Swaps in an antibody Fv against a GntR-type helix-turn-helix protein

An arginine on a loop marks the site, with valine, leucine and phenylalanine side chains nearby. The target is an HTH gntR-type domain-containing protein from Actinocatenispora sera. All structures and effects on binding come from a predictive model, and none is measured.

Target: MNPDVPLYAWEQIRELIRGRVDDGTYQGKLPAEVDLAAELGVARGTVRHALTDLVAAGVLVSVRGLGYFVARNRP

Starting Fv: VH: QVQLQESGPGLVKPSQTLSLTCTVSGYSNLDGAAWNWIRQHPGKGLEWIGYILPDGSTNYNPSLKSRVTISRDTSKNQFSLKLSSVTAADTAVYYCARTTQHGSYWGQGTLVTVSS VL: DVVMTQSPLSLPVTLGQPASISCRSSQSLDKSDDDDSLEWFQQRPGQSPRLLIYGVSNRASGVPDRFSGSGSGTDFTLKISRVEAEDVGVYYCYQIGELPPTFGQGTKLEIK

Modelled complex:
Amino acid sequence: MNPDVPLYAWEQIRELIRGRVDDGTYQGKLPAEVDLAAELGVARGTVRHALTDLVAAGVLVSVRGLGYFVARNRP
Amino acid sequence: QVQLQESGPGLVKPSQTLSLTCTVSGYSNLDGAAWNWIRQHPGKGLEWIGYILPDGSTNYNPSLKSRVTISRDTSKNQFSLKLSSVTAADTAVYYCARTTQHGSYWGQGTLVTVSS
Amino acid sequence: DVVMTQSPLSLPVTLGQPASISCRSSQSLDKSDDDDSLEWFQQRPGQSPRLLIYGVSNRASGVPDRFSGSGSGTDFTLKISRVEAEDVGVYYCYQIGELPPTFGQGTKLEIK
Repeated sequence: MNPDVPLYAWEQIRELIRGRVDDGTYQGKLPAEVDLAAELGVARGTVRHALTDLVAAGVLVSVRGLGYFVARNRP
Repeated sequence: QVQLQESGPGLVKPSQTLSLTCTVSGYSNLDGAAWNWIRQHPGKGLEWIGYILPDGSTNYNPSLKSRVTISRDTSKNQFSLKLSSVTAADTAVYYCARTTQHGSYWGQGTLVTVSS
Repeated sequence: DVVMTQSPLSLPVTLGQPASISCRSSQSLDKSDDDDSLEWFQQRPGQSPRLLIYGVSNRASGVPDRFSGSGSGTDFTLKISRVEAEDVGVYYCYQIGELPPTFGQGTKLEIK
């Protein structure tokens, strides 16, 4: 992959959300997927992809039916 | 594999505080899940008591909330239930449960009898 | 509180035959966030509850593929394609998404 290739939409959303975690905008429970999708002007699936990647990276924790939370021991 | 084990006195006198501990093994981080207490009355159904969320906040069943405290101790990998001012109506099997993105997983249960 | 109503409450089944358990909620469980907040549990005699299905239709690890879940809105179903002797017990539906989380009354499955 050429490093100059633009990020996919979900990757841009991921970086935006990670930035909000890093700067303390999100400290506990994140907004719902649908609310983030509406705020950011993207499909809910794009937000879910970004959030799921951040869960896999240990930045967030997902609890089914209860939403996404900032992980305390994030890298 | 994560395992949950309830512990505490099996017999509690009326008006005392019921105190239970759930010990979590095979898992090093209590803020990775929601941690529940649920009870099952003899011959009856299940009743959710409350949980502590990954961010440390708690929610309690409104029917019990003035009497319930749930807390966690990450240094011991434990979370606990205190139910104050118990009566015979609080006799039940008490379960701890772990809720993640893959659903809710239950401990073994411990019978607590409230009797003079 | 969201009331979860199961039917039937007693379910005698012949070995090898299918079984179906209904769970209805007093309000829709369809949410814009995590719209799959329903779980099914099995409690065998003398044992603690065991997760069968989470998120309406996902089988938990180690659960045989003869168990399946479906539904949306207010209507949810657990199906067992071929009942085995080990399936005897009480089955509960459980919703997490609305406070307080609530359970159905249970359905007792017996071999006739």

Numbering is sequential along each chain, not by an antibody scheme. Binder residues are marked VH or VL, and unmarked residues are the target's. Each step modifies the incumbent, the best design so far.

Initially, CDR-H2 covers Val63, Leu66 and Phe69, while CDR-H3 makes backbone hydrogen bonds with Ser62 and the loop arginine, Arg64. CDR-H1 meets Arg72, and CDR-L1 reaches Glu33 and Arg44.

Step 1. VH N29I replaces an asparagine that grazes Asn73, and VL S32D a serine whose backbone hydrogen-bonds to Arg44. Predicted binding is far weaker. The model finds no reliable placement for the Fv, so contacts cannot explain the loss.

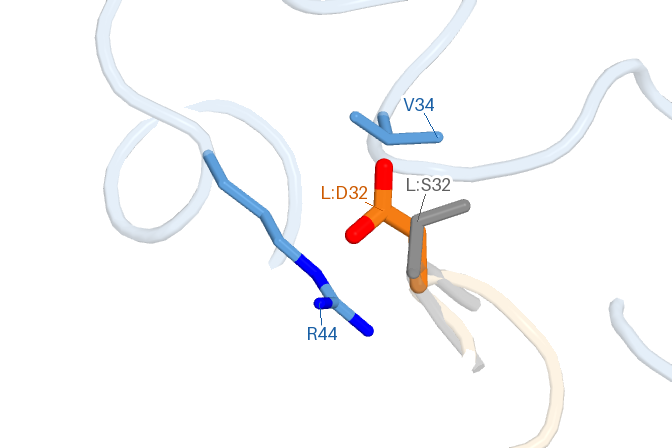
VL S32D near Val34 and Arg44, with the old side chain gray, the new one orange and target residues blue. In every panel, a dashed line is a polar contact in that particular model; the text counts only contacts that most of the models share.

Step 2. VH L53D changes a leucine resting on Phe69, and VL S32D the serine beside Arg44. VL D33G removes an aspartate that touches Ala32 and bonds to the Glu33 backbone, close to that residue's negative charge. The modelled interaction gets stronger, and this design becomes the incumbent. VH Asp53 still meets Phe69 and VL Asp32 lies against Val34, while VL Gly33 has no lasting partner and VL Asp34 leaves Gly65. Relief of repulsion with Glu33 may contribute, although no swap is isolated.

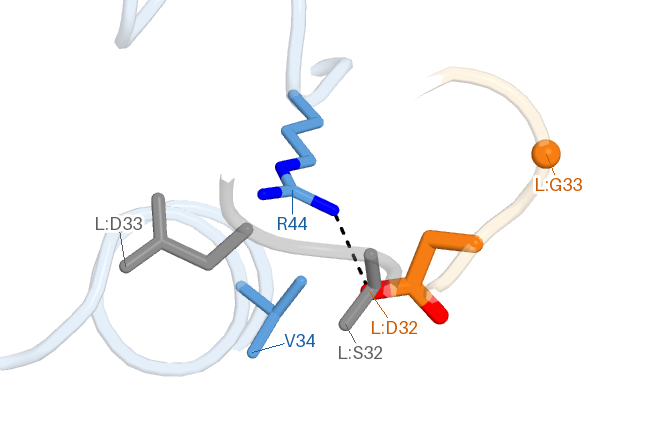
VL D33G and VL S32D beside Val34 and Arg44.

Step 3. VH T99Y enlarges a threonine that brushes Val63 and Arg64, while VL Y54E and VL I96L alter residues packed against Arg64. The combination is expected to reduce affinity sharply. No dependable complex emerges, possibly because the space around Arg64 tolerates little reshaping.

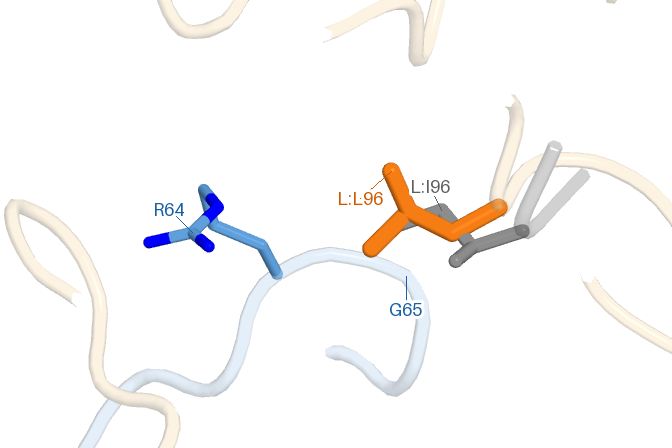
VL I96L with Arg64 and Gly65.

Step 4. VH N29G changes a residue now without steady contact, VH T99N the threonine near Val63 and Arg64, and VL I96A the isoleucine against Arg64. Predicted binding is much weaker, and the pose is uncertain. Alanine may leave Arg64 less supported, but the other swaps could matter as much.

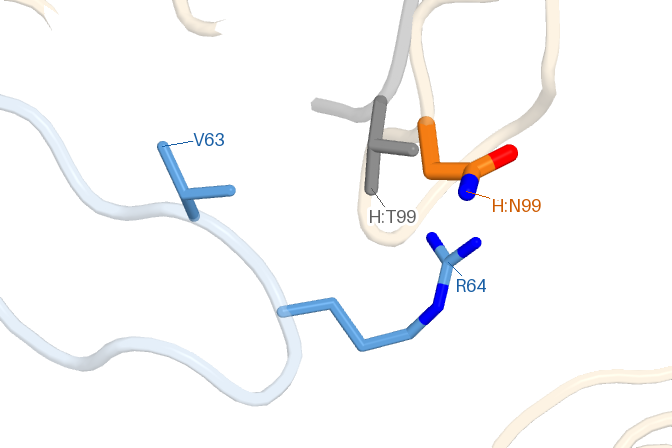
VH T99N next to Val63 and Arg64.

Step 5. VH Y51H replaces the tyrosine on Leu66, VH P54L the proline on Val63 and Phe69, and VL I96V the isoleucine on Arg64. The modelled interaction gets far weaker. Without a trustworthy pose, disrupted packing over the hydrophobic patch is only a plausible explanation.

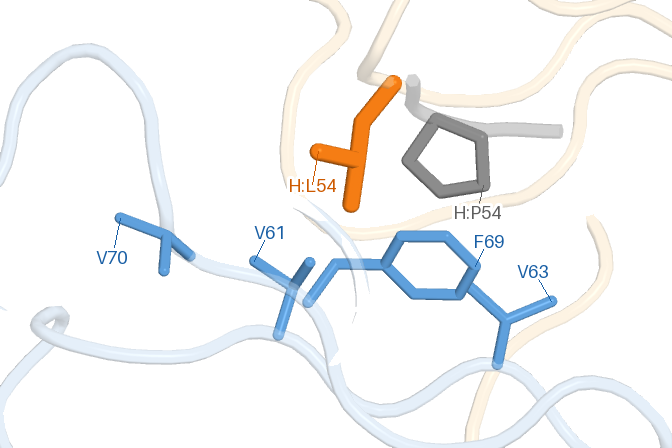
VH P54L among Val61, Val63, Phe69 and Val70.

Step 6. VH D31E lengthens an aspartate that now only skims Arg72, and VH G103D replaces a glycine whose backbone bonds to Arg64. The pair is expected to enhance affinity and is carried forward. VH Glu31 packs against Arg72, and VH Asp103 keeps the backbone bond. Longer reach and extra negative charge near the arginines may both help.

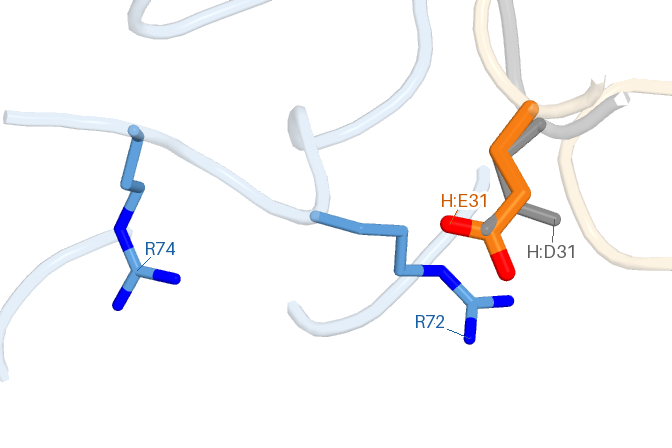
VH D31E with Arg72 and Arg74.

Step 7. VH D103G restores glycine where the backbone bonds to Arg64, and VL D35L replaces an aspartate with no steady target partner. Predicted binding is far weaker. The Fv shifts, and neither new residue holds a contact. VH Asp55 loses a salt bridge to Arg72, while Arg64 loses packing from VH Thr99 and a hydrogen bond from VH Thr100. Removing acids may lessen attraction to this basic site or alter the loops.

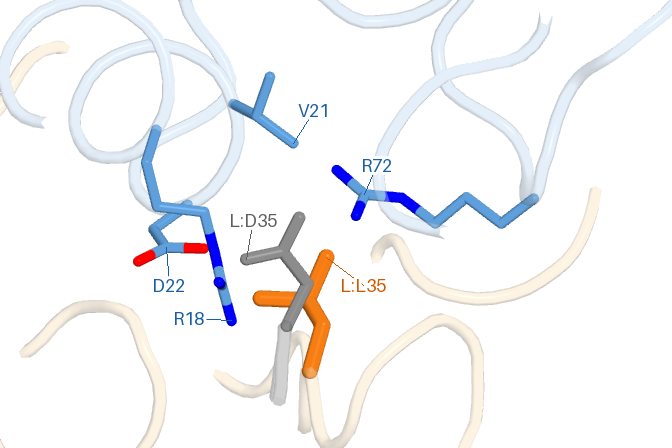
VL D35L with Arg18, Val21, Asp22 and Arg72.

Step 8. VH D53Y replaces the aspartate on Phe69, VH T99V the threonine now against Arg64, and VL D32F the aspartate contacting Val34 and Arg44. A large reduction in affinity is expected. The model cannot place this variant confidently, and both added bulk and lost negative charge are candidate causes.

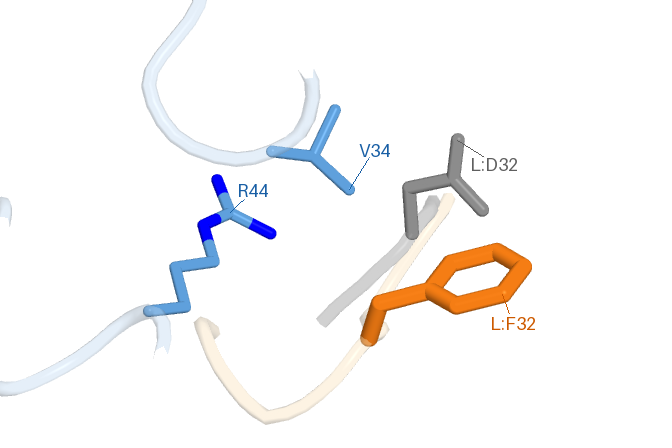
VL D32F near Val34 and Arg44.

Step 9. VH T99D and VL I96F change residues flanking Arg64, while VL D34G removes an aspartate that now forms salt bridges with Arg44 and Arg48. The modelled interaction gets weaker. VH Asp99 gains a salt bridge to Arg64 and VL Phe96 covers Arg64 and Gly65, but VL Gly34 makes no stable contact. The lost bridges probably outweigh these gains.

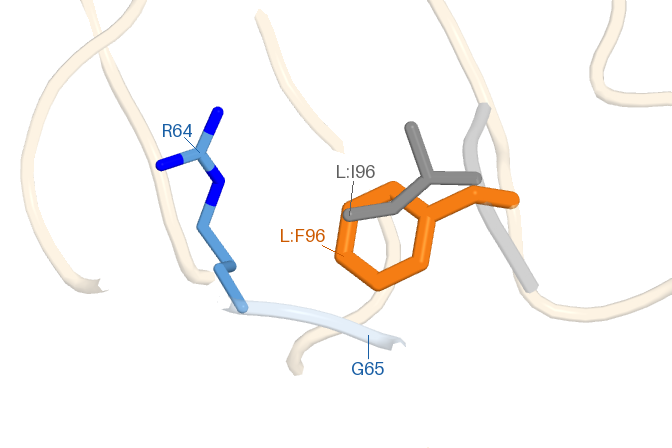
VL I96F beside Arg64 and Gly65.

Step 10. VH Y51W enlarges the ring on Leu66, VH P54A removes the proline on Val63 and Phe69, and VH D103E extends a residue whose backbone bonds to Arg64. Predicted binding is much weaker, with no reliable pose. CDR-H2 may depend on the shapes of its tyrosine and proline, though the swaps cannot be separated.

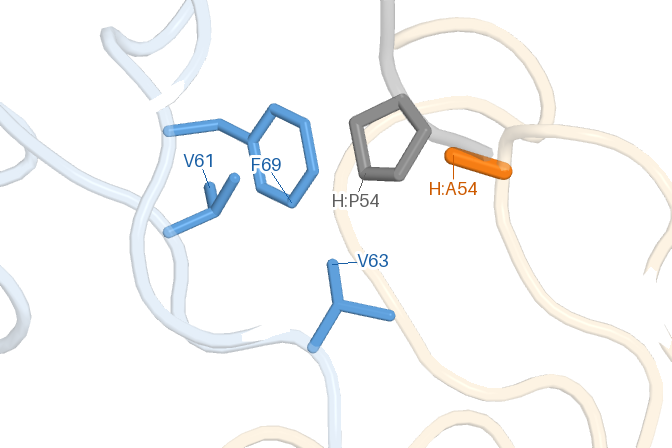
VH P54A with Val61, Val63 and Phe69.

Step 11. VH S57D and VL P101F change residues lacking steady contacts, and VH S104E a serine just within reach of Arg64. Predicted binding is stronger, and the swaps enter the incumbent. VH Glu104 forms a salt bridge with Arg64, VL Phe101 settles against Leu66, and VL Ile96 gains contact with Gly65. VH Asp57 stays unengaged. Charge pairing and hydrophobic cover plausibly share the credit.

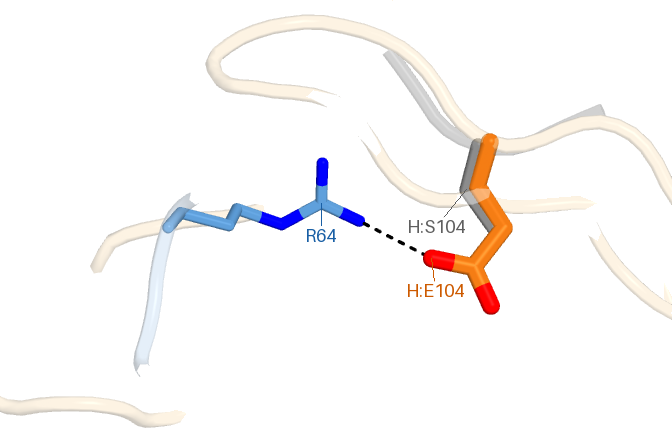
VH S104E beside Arg64.

Step 12. VH D53N neutralizes the aspartate on Phe69, and VH D103Y replaces the one whose backbone bonds to Arg64. VL E39Y removes a glutamate that lies along Arg64 in a salt bridge. The modelled interaction gets far weaker, leaving no credible pose. Loss of acids, particularly around Arg64, is a likely factor, as is crowding by the tyrosines.

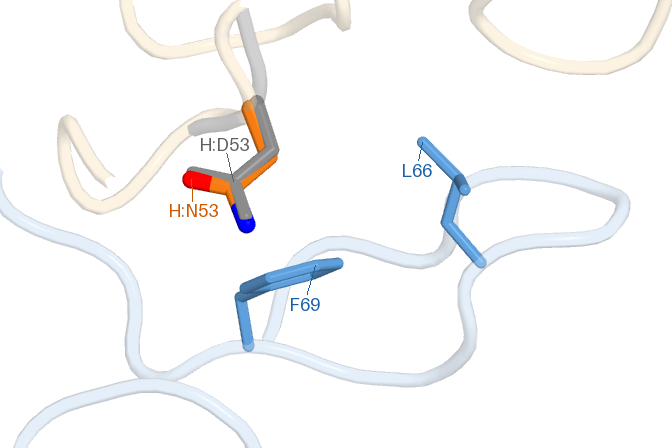
VH D53N near Leu66 and Phe69.

Step 13. VH E31M replaces the glutamate against Arg72, and VH P54T the proline on Val63 and Phe69. Together they are expected to reduce affinity greatly. VH Met31 retains the Arg72 contact, but VH Thr54 leaves its patch and merely grazes Arg72. Leu66 loses VL Phe101 and meets VH Ala34 instead. The proline's rigid, nonpolar ring may seat CDR-H2, although the lost charge could also count.

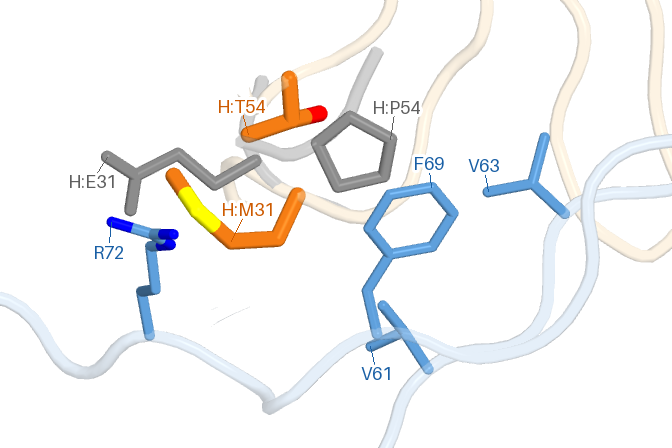
VH P54T and VH E31M with Val61, Val63, Phe69 and Arg72.

Step 14. VH D55E lengthens an aspartate that touches Gly28 and Phe69, bonds to the Lys29 backbone and pairs with Arg72. VH T99E replaces the threonine on Arg64, and VH E104N a glutamate bridged to it. Predicted binding is far weaker. VH Glu55 loses only the Arg72 bridge. VH Glu99 now pairs with Arg64, but VH Asn104 scarcely reaches it, VH Asp103 loses its backbone bond, and VH Gln101 rearranges its contacts. Net charge is unchanged, suggesting that the placement of the acids matters.

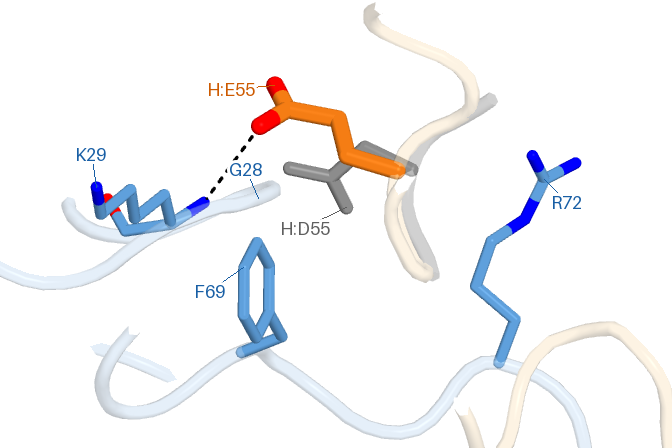
VH D55E among Gly28, Lys29, Phe69 and Arg72.

Step 15. VH Y51K and VL F101S replace the aromatic residues on Leu66, and VH T100S trims a threonine whose backbone pairs with that of Arg64. The modelled interaction gets weaker. VH Lys51 still touches Leu66, but VL Ser101 does not. VH Ser100 keeps a hydrogen bond to Arg64 without the backbone pairing. Thinner cover of Leu66 and a looser CDR-H3 may both contribute.

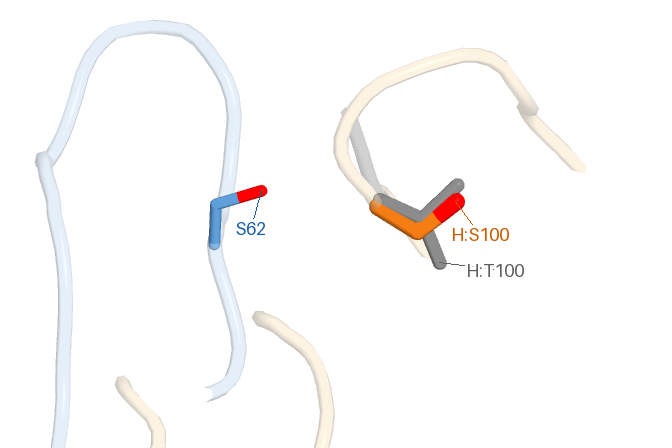
VH T100S next to Ser62.

The best design overall is the incumbent from step 11, with a confidently modelled interface and far stronger predicted binding than the start. It carries D31E, L53D, S57D, G103D and S104E in VH, and S32D, D33G and P101F in VL.

Final Fv: VH: QVQLQESGPGLVKPSQTLSLTCTVSGYSNLEGAAWNWIRQHPGKGLEWIGYIDPDGDTNYNPSLKSRVTISRDTSKNQFSLKLSSVTAADTAVYYCARTTQHDEYWGQGTLVTVSS VL: DVVMTQSPLSLPVTLGQPASISCRSSQSLDKDGDDDSLEWFQQRPGQSPRLLIYGVSNRASGVPDRFSGSGSGTDFTLKISRVEAEDVGVYYCYQIGELPFTFGQGTKLEIK

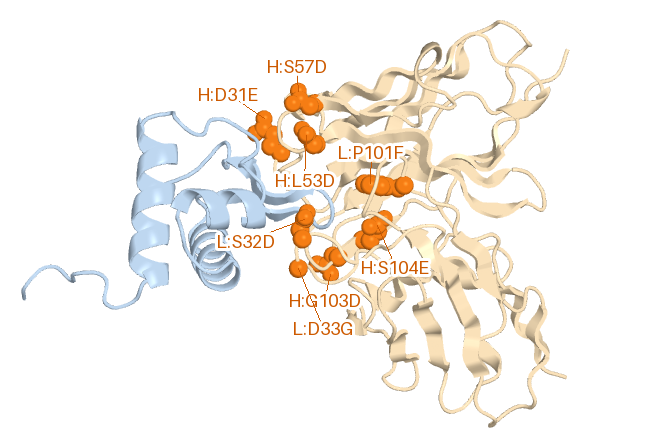
The final complex, with the target pale blue, the Fv pale orange and side chains that differ from the start as orange spheres.

The predictions favor well-placed acids at the target's arginines and close packing on its hydrophobic patch, although grouped swaps make each positional preference an inference. Arg64 is central: it pairs with VH Glu104 and VL Glu39, bonds to the CDR-H3 backbone, and rests against VH Thr99, VL Tyr54 and VL Ile96. Arg72 suits VH Glu31 and VH Asp55, while Arg44 and Arg48 suit VL Asp34. Val63 and Phe69 favor proline at VH 54, and Leu66 favors aromatic rings at VH 51 and VL 101.

The predictions disfavor removing or relocating salt-bridging acids, and possibly keeping an acid at VL 33 beside Glu33. Every combination that replaces VH Tyr51, VH Pro54, VH Thr99 or VL Ile96 has weaker predicted binding, even when it introduces a new salt bridge.